Reshaping a nanobody loop against glutaredoxin 1

The starting design is a 122-residue nanobody aimed at glutaredoxin 1 from Pseudomonadota. All structures and outcomes here come from computational prediction, and none has been tested experimentally.

Target: MKFRLYTKNNCPYCQAAISLLAENQKEFECYALDKQPKLLTEIKETYKWGTVPIVVEITEGQEKFIGGFTDLKEYLNKGKQLLQG

Starting nanobody: QVQLVESGGGLVQPGGSLRLSCAASGFISDNIEMGWYRQAPGKQRELVARFDEGGRPIYADSVKGRFTISGDNAKNTVYLQMNSLKPEDTAVYYCNAEEESPGEIPVMRNYWGQGTQVTVSS

A model of the two together, with the target as the first chain:
């Protein structure tokens, strides 16, 4: 299972999300869409999410929309509680 | 599919040496950067050694002068020579790879190995 991020350069929350995934030993792929503004607009509409990063988890071909940085942080903390507990 | 396979871990006495290897396969680009991290029980994973953008080694302060990272780009393989091992070096050591695909949509991918246990005990 892995994560997919849609991002832009010079985006502090995008950098924070990438760092958070790395710290939690997650595999991920990050698509920087600075040169593709029409595609980024389409992706925002698809997930109904107006900001970057847009974070998606992929498990066995199924997508789960996570949200932005704050949502990812909360999502990963819940996962840690299950493993600890 | 990308696979990272670590080897070379084990049990060693203080002052001993070990050499870790990580062999990687399945990348779709030639732009790969690899490195080593470790995680002791109850602690967060920390950088041990990696290469910077210029190909120069970067080490955690706690291992400088004792550990050496090296690589073989033709084989997508990275090594960690660990000398003068201490009990505080006891951890699971993980190989990491970052793959970059430049272009109209730059993509960065991050991969982890399963880890190899290093135990330094009297």
């Amino acid at each position: 299972m892995k994560f997919r991020l849609y991002t832009k350069n010079n985006c502090p929350y995008c950098q924070a999300a990438i760092s958070l995934l790395a710290e939690n030993q997650k595999e991920f792929e990050c698509y920087a869409l600075d040169k593709q503004p029409k595609l980024l607009t389409e992706i925002k509409e698809t997930y109904k999410w107006g900001t970057v990063p847009i974070v998606v988890e992929i498990t066995e071909g199924q997508e789960k929309f996570i949200g932005g940085f704050t949502d990812l942080k909360e999502y990963l903390n819940k996962g840690k509680q299950l493993l600890q507990g | 599919q990308v696979q990272l396979v670590e080897s070379g871990g084990g049990l060693v006495q203080p002052g001993g040496s070990l050499r870790l290897s990580c062999a990687a396969s399945g990348f779709i680009s030639d732009n790969i950067e690899m490195g080593w991290y470790r995680q002791a029980p109850g602690k967060q994973r920390e950088l041990v050694a990696r290469f910077d953008e210029g190909g120069r080694p970067i080490y955690a302060d706690s291992v400088k002068g004792r550990f050496t990272i090296s690589g073989d780009n033709a084989k997508n393989t990275v090594y960690l020579q660990m000398n003068s091992l201490k009990p505080e070096d006891t951890a699971v050591y993980y190989c990491n790879a970052e793959e970059e695909s430049p272009g109209e949509i730059p993509v960065m991918r991050n991969y982890w190995g399963q880890g190899t246990q290093v135990t330094v005990s009297s």

Residues are numbered sequentially along each chain, not by an antibody scheme. The nanobody's CDR3 loop lies alongside a target strand, where the backbones of Pro106, Met108 and Asn110 hydrogen-bond to the target's Ala32, Cys30 and Phe28. The nanobody's Ile105 and Val107 rest against the target's Tyr31, Arg109 forms a salt bridge with its Glu29, and framework residues Arg45 and Trp112 meet its Gln25.

Each variant is built on the best design so far, called the reference, and compared with it. All swaps are in the nanobody.

The first swap is M108F, at a methionine lying against the target's Phe28. The modelled interface improves, and this variant becomes the reference. Phe108 keeps that contact and the backbone bond to Cys30. A rigid aromatic ring probably fits against the target's ring better than a flexible chain does.

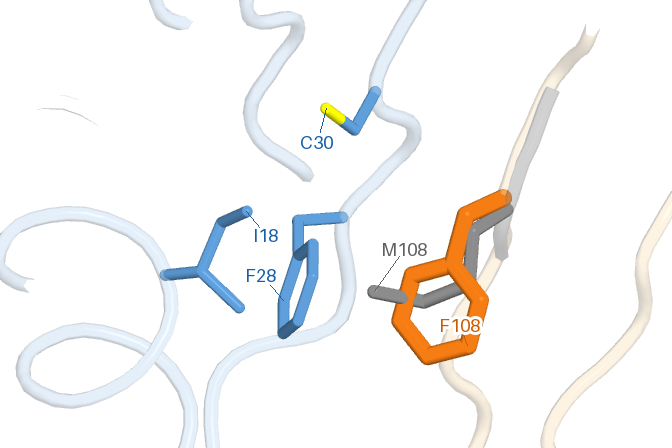
M108F near the target's Ile18, Phe28 and Cys30, with the old side chain gray, the new one orange and target residues blue. The close-ups each come from a single predicted structure, whose polar contacts are dashed; the text counts only contacts that most of the models share.

E104P+V107I changes a glutamate that grazes the target's Lys35 and Gln36, and the valine on its Tyr31. The pair is predicted to destabilize the complex. Both positions keep their contacts, and Pro106 settles against the target's Ala32, so the contacts don't explain the loss.

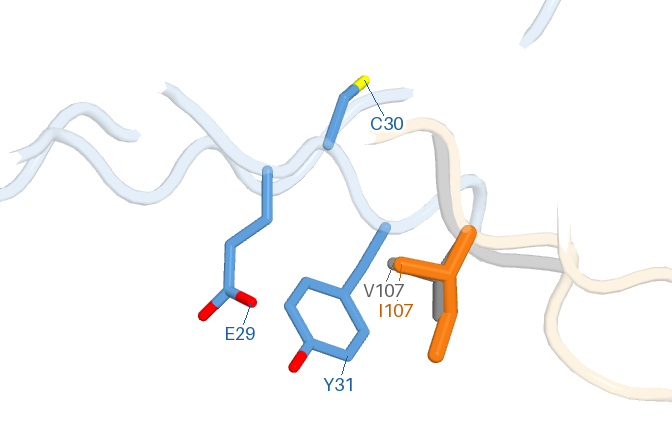
V107I beside the target's Glu29, Cys30 and Tyr31.

In P106E+N110V, the proline being replaced bonds through its backbone to the target's Ala32, while the asparagine touches Phe28 and bonds to the Lys26 backbone. This is a better predicted binder, and both swaps join Phe108 in the reference. Glu106 adds a hydrogen bond to the target's Asn9, and Arg109 gains one to Tyr31. Val110 gives up the Lys26 bond but stays on Phe28. Valine suits extended backbones, though either swap could be responsible.

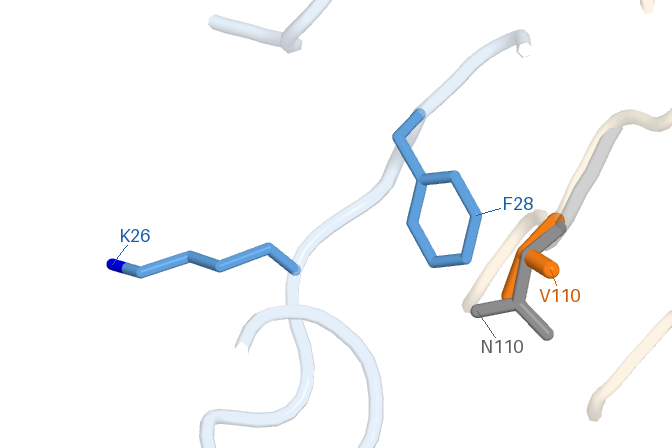
N110V with the target's Lys26 and Phe28.

G103R puts arginine at a glycine that only brushes the target's Lys35. Predicted binding falls sharply. The variant has no reliable placement on the target, so there are no new contacts to read. The loop may need glycine's flexibility.

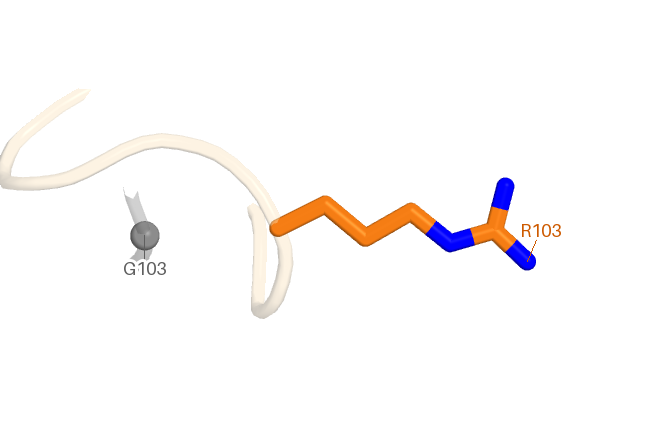
G103R laid onto the reference pose, with no target residue close enough to draw.

E106V+F108I replaces the glutamate bonded to the target's Asn9 and the ring on its Phe28. The modelled interface deteriorates badly. The backbone bonds survive, but both side-chain contacts disappear, as does Arg109's bond to Tyr31. Valine cannot make a side-chain hydrogen bond, and isoleucine may lack the reach.

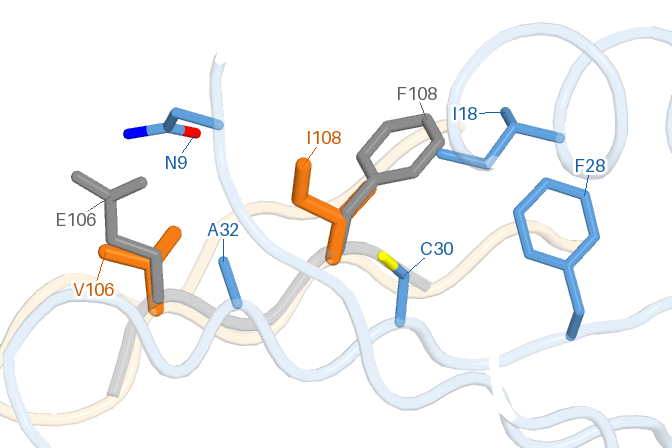
E106V+F108I with the target's Asn9, Ile18, Phe28, Cys30 and Ala32.

Next, V107Y+Y111R alters the valine on the target's Tyr31 and a tyrosine at the fringe of its Glu27. The result is a poorer predicted binder. Tyr107 still meets Tyr31, and Arg111 forms a salt bridge with the target's Glu29 but sits near its positive Lys2. Arg45 also gains a hydrogen bond to the target's Gln25, and Glu106 a salt bridge to its Lys35. Added contacts evidently need not mean a better fit.

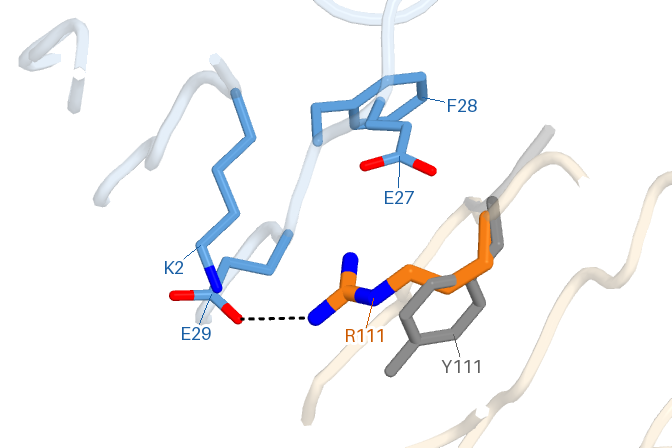
Y111R among the target's Lys2, Glu27, Phe28 and Glu29.

V110I adds one carbon to the valine resting on the target's Phe28. It is predicted to diminish binding. The same contacts remain and offer no explanation, although space here may be tight.

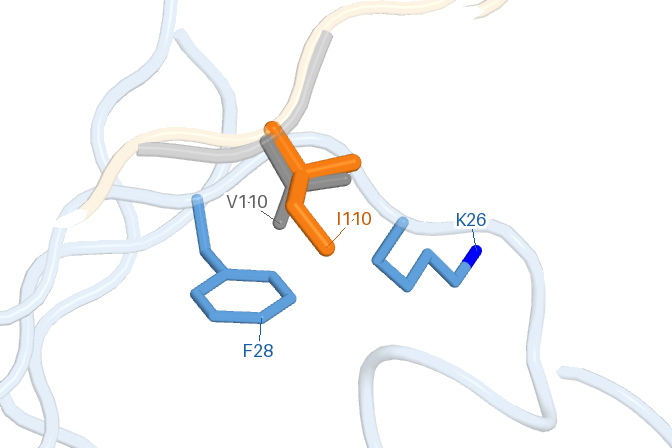
V110I next to the target's Lys26 and Phe28.

With F108T, threonine replaces the other side chain on the target's Phe28. The swap is predicted to destabilize the complex severely. Thr108 holds the backbone bond to Cys30 but no longer reaches Phe28. Methionine and phenylalanine both do, which suggests this position needs nonpolar bulk that extends far enough.

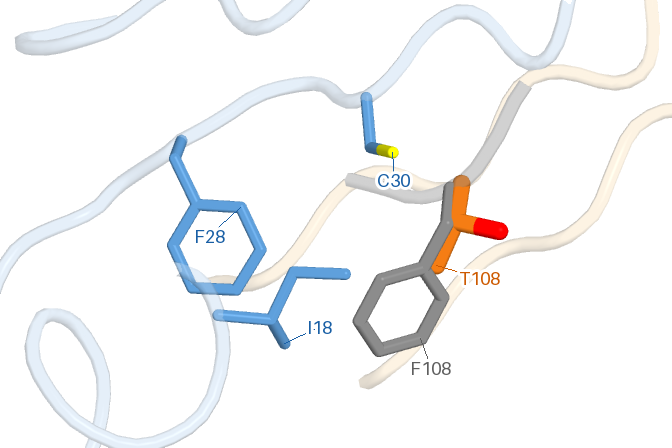
F108T near the target's Ile18, Phe28 and Cys30.

R109W exchanges the arginine that pairs with the target's Glu29 and bonds to its Tyr31. This is a far poorer predicted binder, with no dependable binding position. Tryptophan cannot supply the positive charge, and its broad ring may fit poorly.

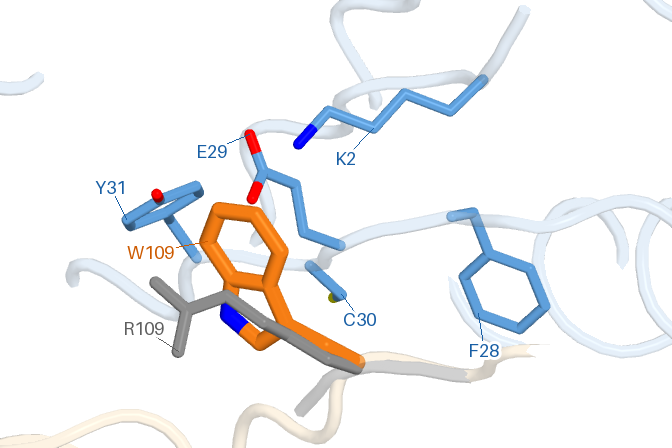
R109W laid onto the reference pose, by the target's Lys2, Phe28, Glu29, Cys30 and Tyr31.

G103E places a negative charge at the glycine near the target's Lys35. The swap is predicted to diminish binding greatly, and the placement again becomes uncertain. Since both charges fare badly, the likelier problem is losing a backbone shape that glycine permits.

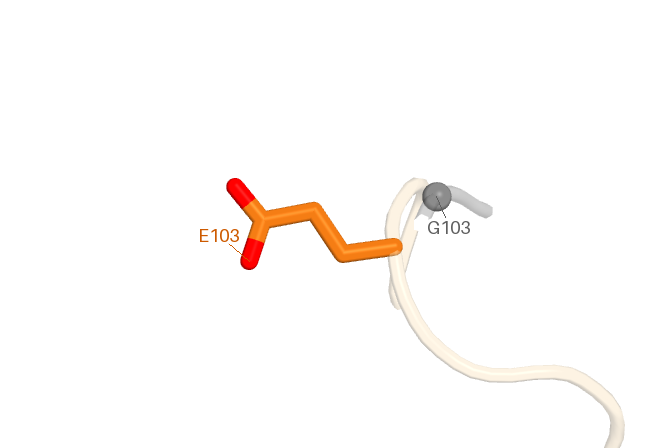
G103E laid onto the reference pose, with no target residue near enough to show.

Y111R now appears alone, at the tyrosine skimming the target's Glu27. Predicted binding is about the same, and the reference stays. Arg111 lies against Glu27 and forms a salt bridge with Glu29, but it is close to Lys2, and Arg109 loses its Tyr31 bond. These effects may cancel, which points to Tyr107 as the liability in V107Y+Y111R.

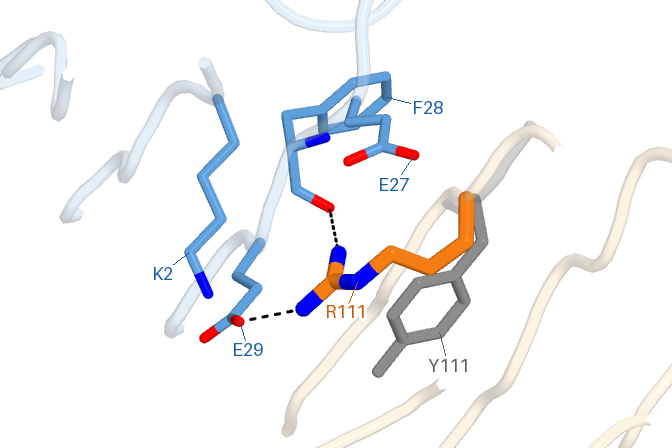
Y111R on its own, with the target's Lys2, Glu27, Phe28 and Glu29.

R109H substitutes histidine for the arginine spanning the target's Glu29 and Tyr31. The modelled interface deteriorates sharply. His109 hydrogen-bonds to Glu29, but the salt bridge and Tyr31 bond are gone, along with a backbone bond from Trp112 to the target's Glu27. Like tryptophan, the mostly neutral histidine seems unable to replace a long, positive side chain.

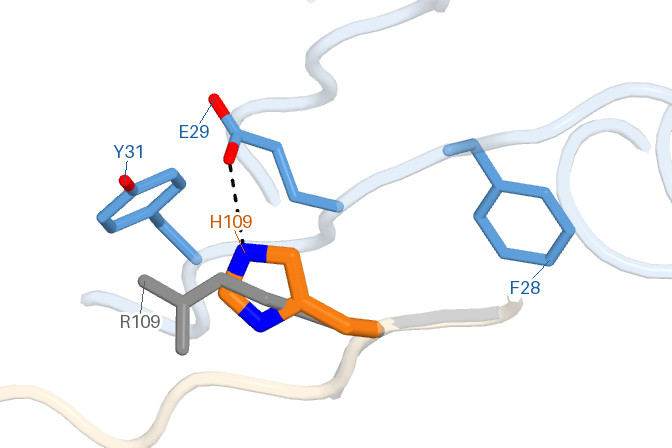
R109H beside the target's Phe28, Glu29 and Tyr31.

E106K reverses the charge of the glutamate bonded to the target's Asn9. Lysine makes a poorer predicted binder. The backbone bond to Ala32 persists while the Asn9 bond vanishes, plausibly because lysine cannot accept a hydrogen bond as glutamate does.

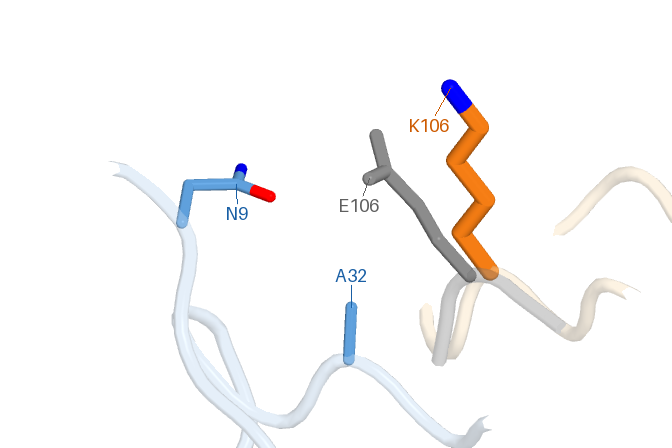
E106K with the target's Asn9 and Ala32.

I32T+E98N changes a CDR1 residue and a CDR3 residue, neither in lasting contact with the target. The modelled interface is essentially unchanged, and the swaps are not kept. The new residues also stay clear of the target, which probably explains the indifference.

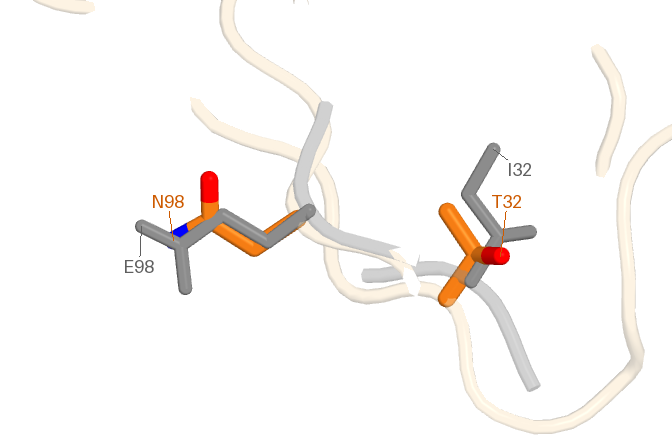
I32T+E98N, with no target residue within drawing range.

G54Y+V107I combines a CDR2 glycine away from the interface with the valine on the target's Tyr31. Predicted binding holds roughly level, so the reference stands. Tyr54 makes no steady contact, and Ile107 keeps Tyr31. Isoleucine thus looks tolerable, hinting that proline caused the loss in E104P+V107I, though neither was tried alone.

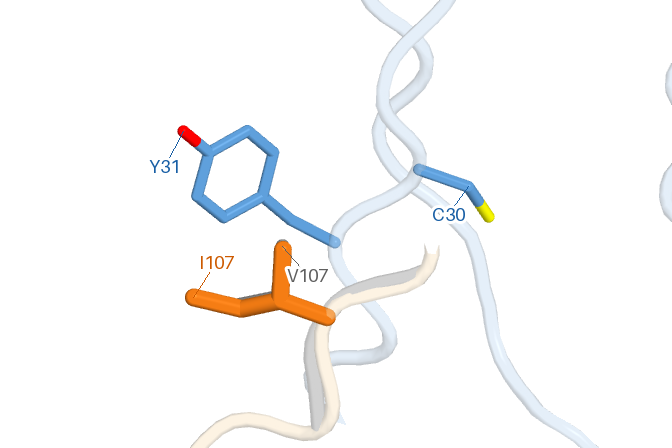
V107I against the target's Cys30 and Tyr31.

E106D shortens the glutamate that reaches the target's Asn9 while keeping its charge. It is predicted to destabilize the complex greatly, leaving no trustworthy pose. Charge alone appears insufficient. Aspartate may fall short of Asn9, and it is also less suited to an extended backbone.

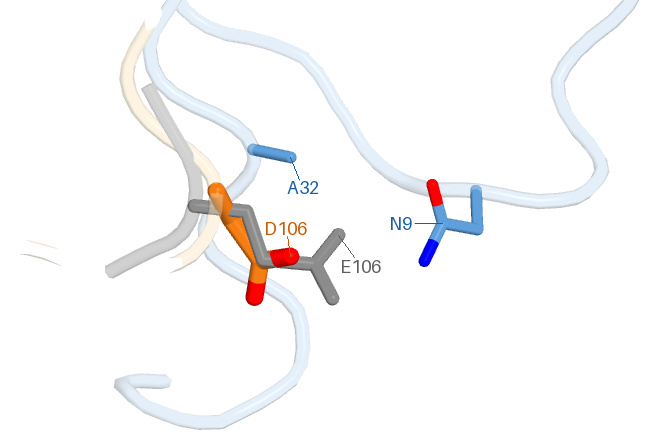
E106D near the target's Asn9 and Ala32.

V110Q puts a longer, polar residue in place of the valine on the target's Phe28. Predicted binding drops steeply. Gln110 keeps the Phe28 contacts and bonds to the Lys26 backbone, as the original asparagine did. That bond apparently does not make up for losing a compact, nonpolar side chain.

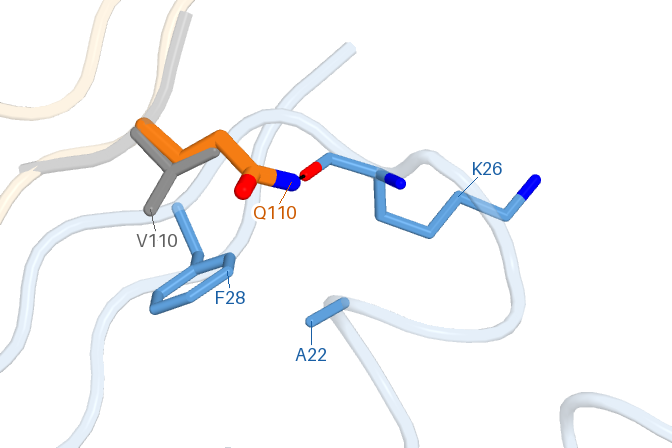
V110Q with the target's Ala22, Lys26 and Phe28.

The best design overall carries M108F+P106E+N110V. It is a far better predicted binder than the start, although its modelled interface is only moderately confident.

Final nanobody: QVQLVESGGGLVQPGGSLRLSCAASGFISDNIEMGWYRQAPGKQRELVARFDEGGRPIYADSVKGRFTISGDNAKNTVYLQMNSLKPEDTAVYYCNAEEESPGEIEVFRVYWGQGTQVTVSS

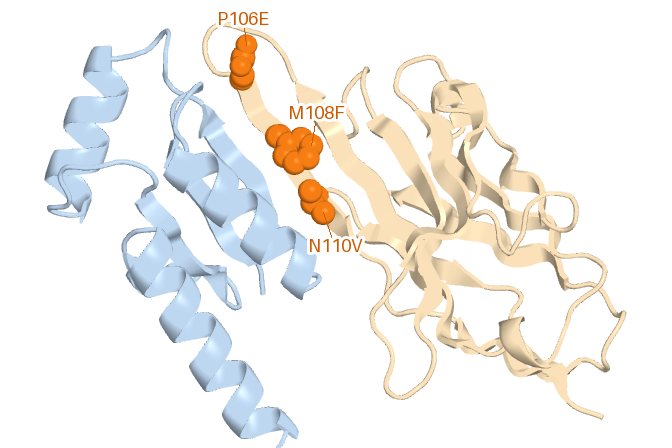
The final complex, with the target pale blue, the nanobody pale orange and the changed side chains as orange spheres.

For this target, the predictions favor a CDR3 that pairs its backbone with the target's Phe28, Cys30 and Ala32. Around Phe28, they favor an aromatic ring at nanobody position 108 and a compact valine at 110. Position 109 does best with arginine, which reaches the target's Glu29 and Tyr31, and 106 with glutamate, which reaches its Asn9. Ile105 and a modest aliphatic residue at 107 cover Tyr31, while Arg45 and Trp112 hold the Gln25 end.

The predictions disfavor charged replacements for Gly103, short branched side chains at 108, rings at 109, residues larger than valine at 110, and aspartate or lysine at 106. Proline at 104 and tyrosine at 107 are also suspect. An extra salt bridge or hydrogen bond is no sure gain when the side chain making it suits its surroundings poorly.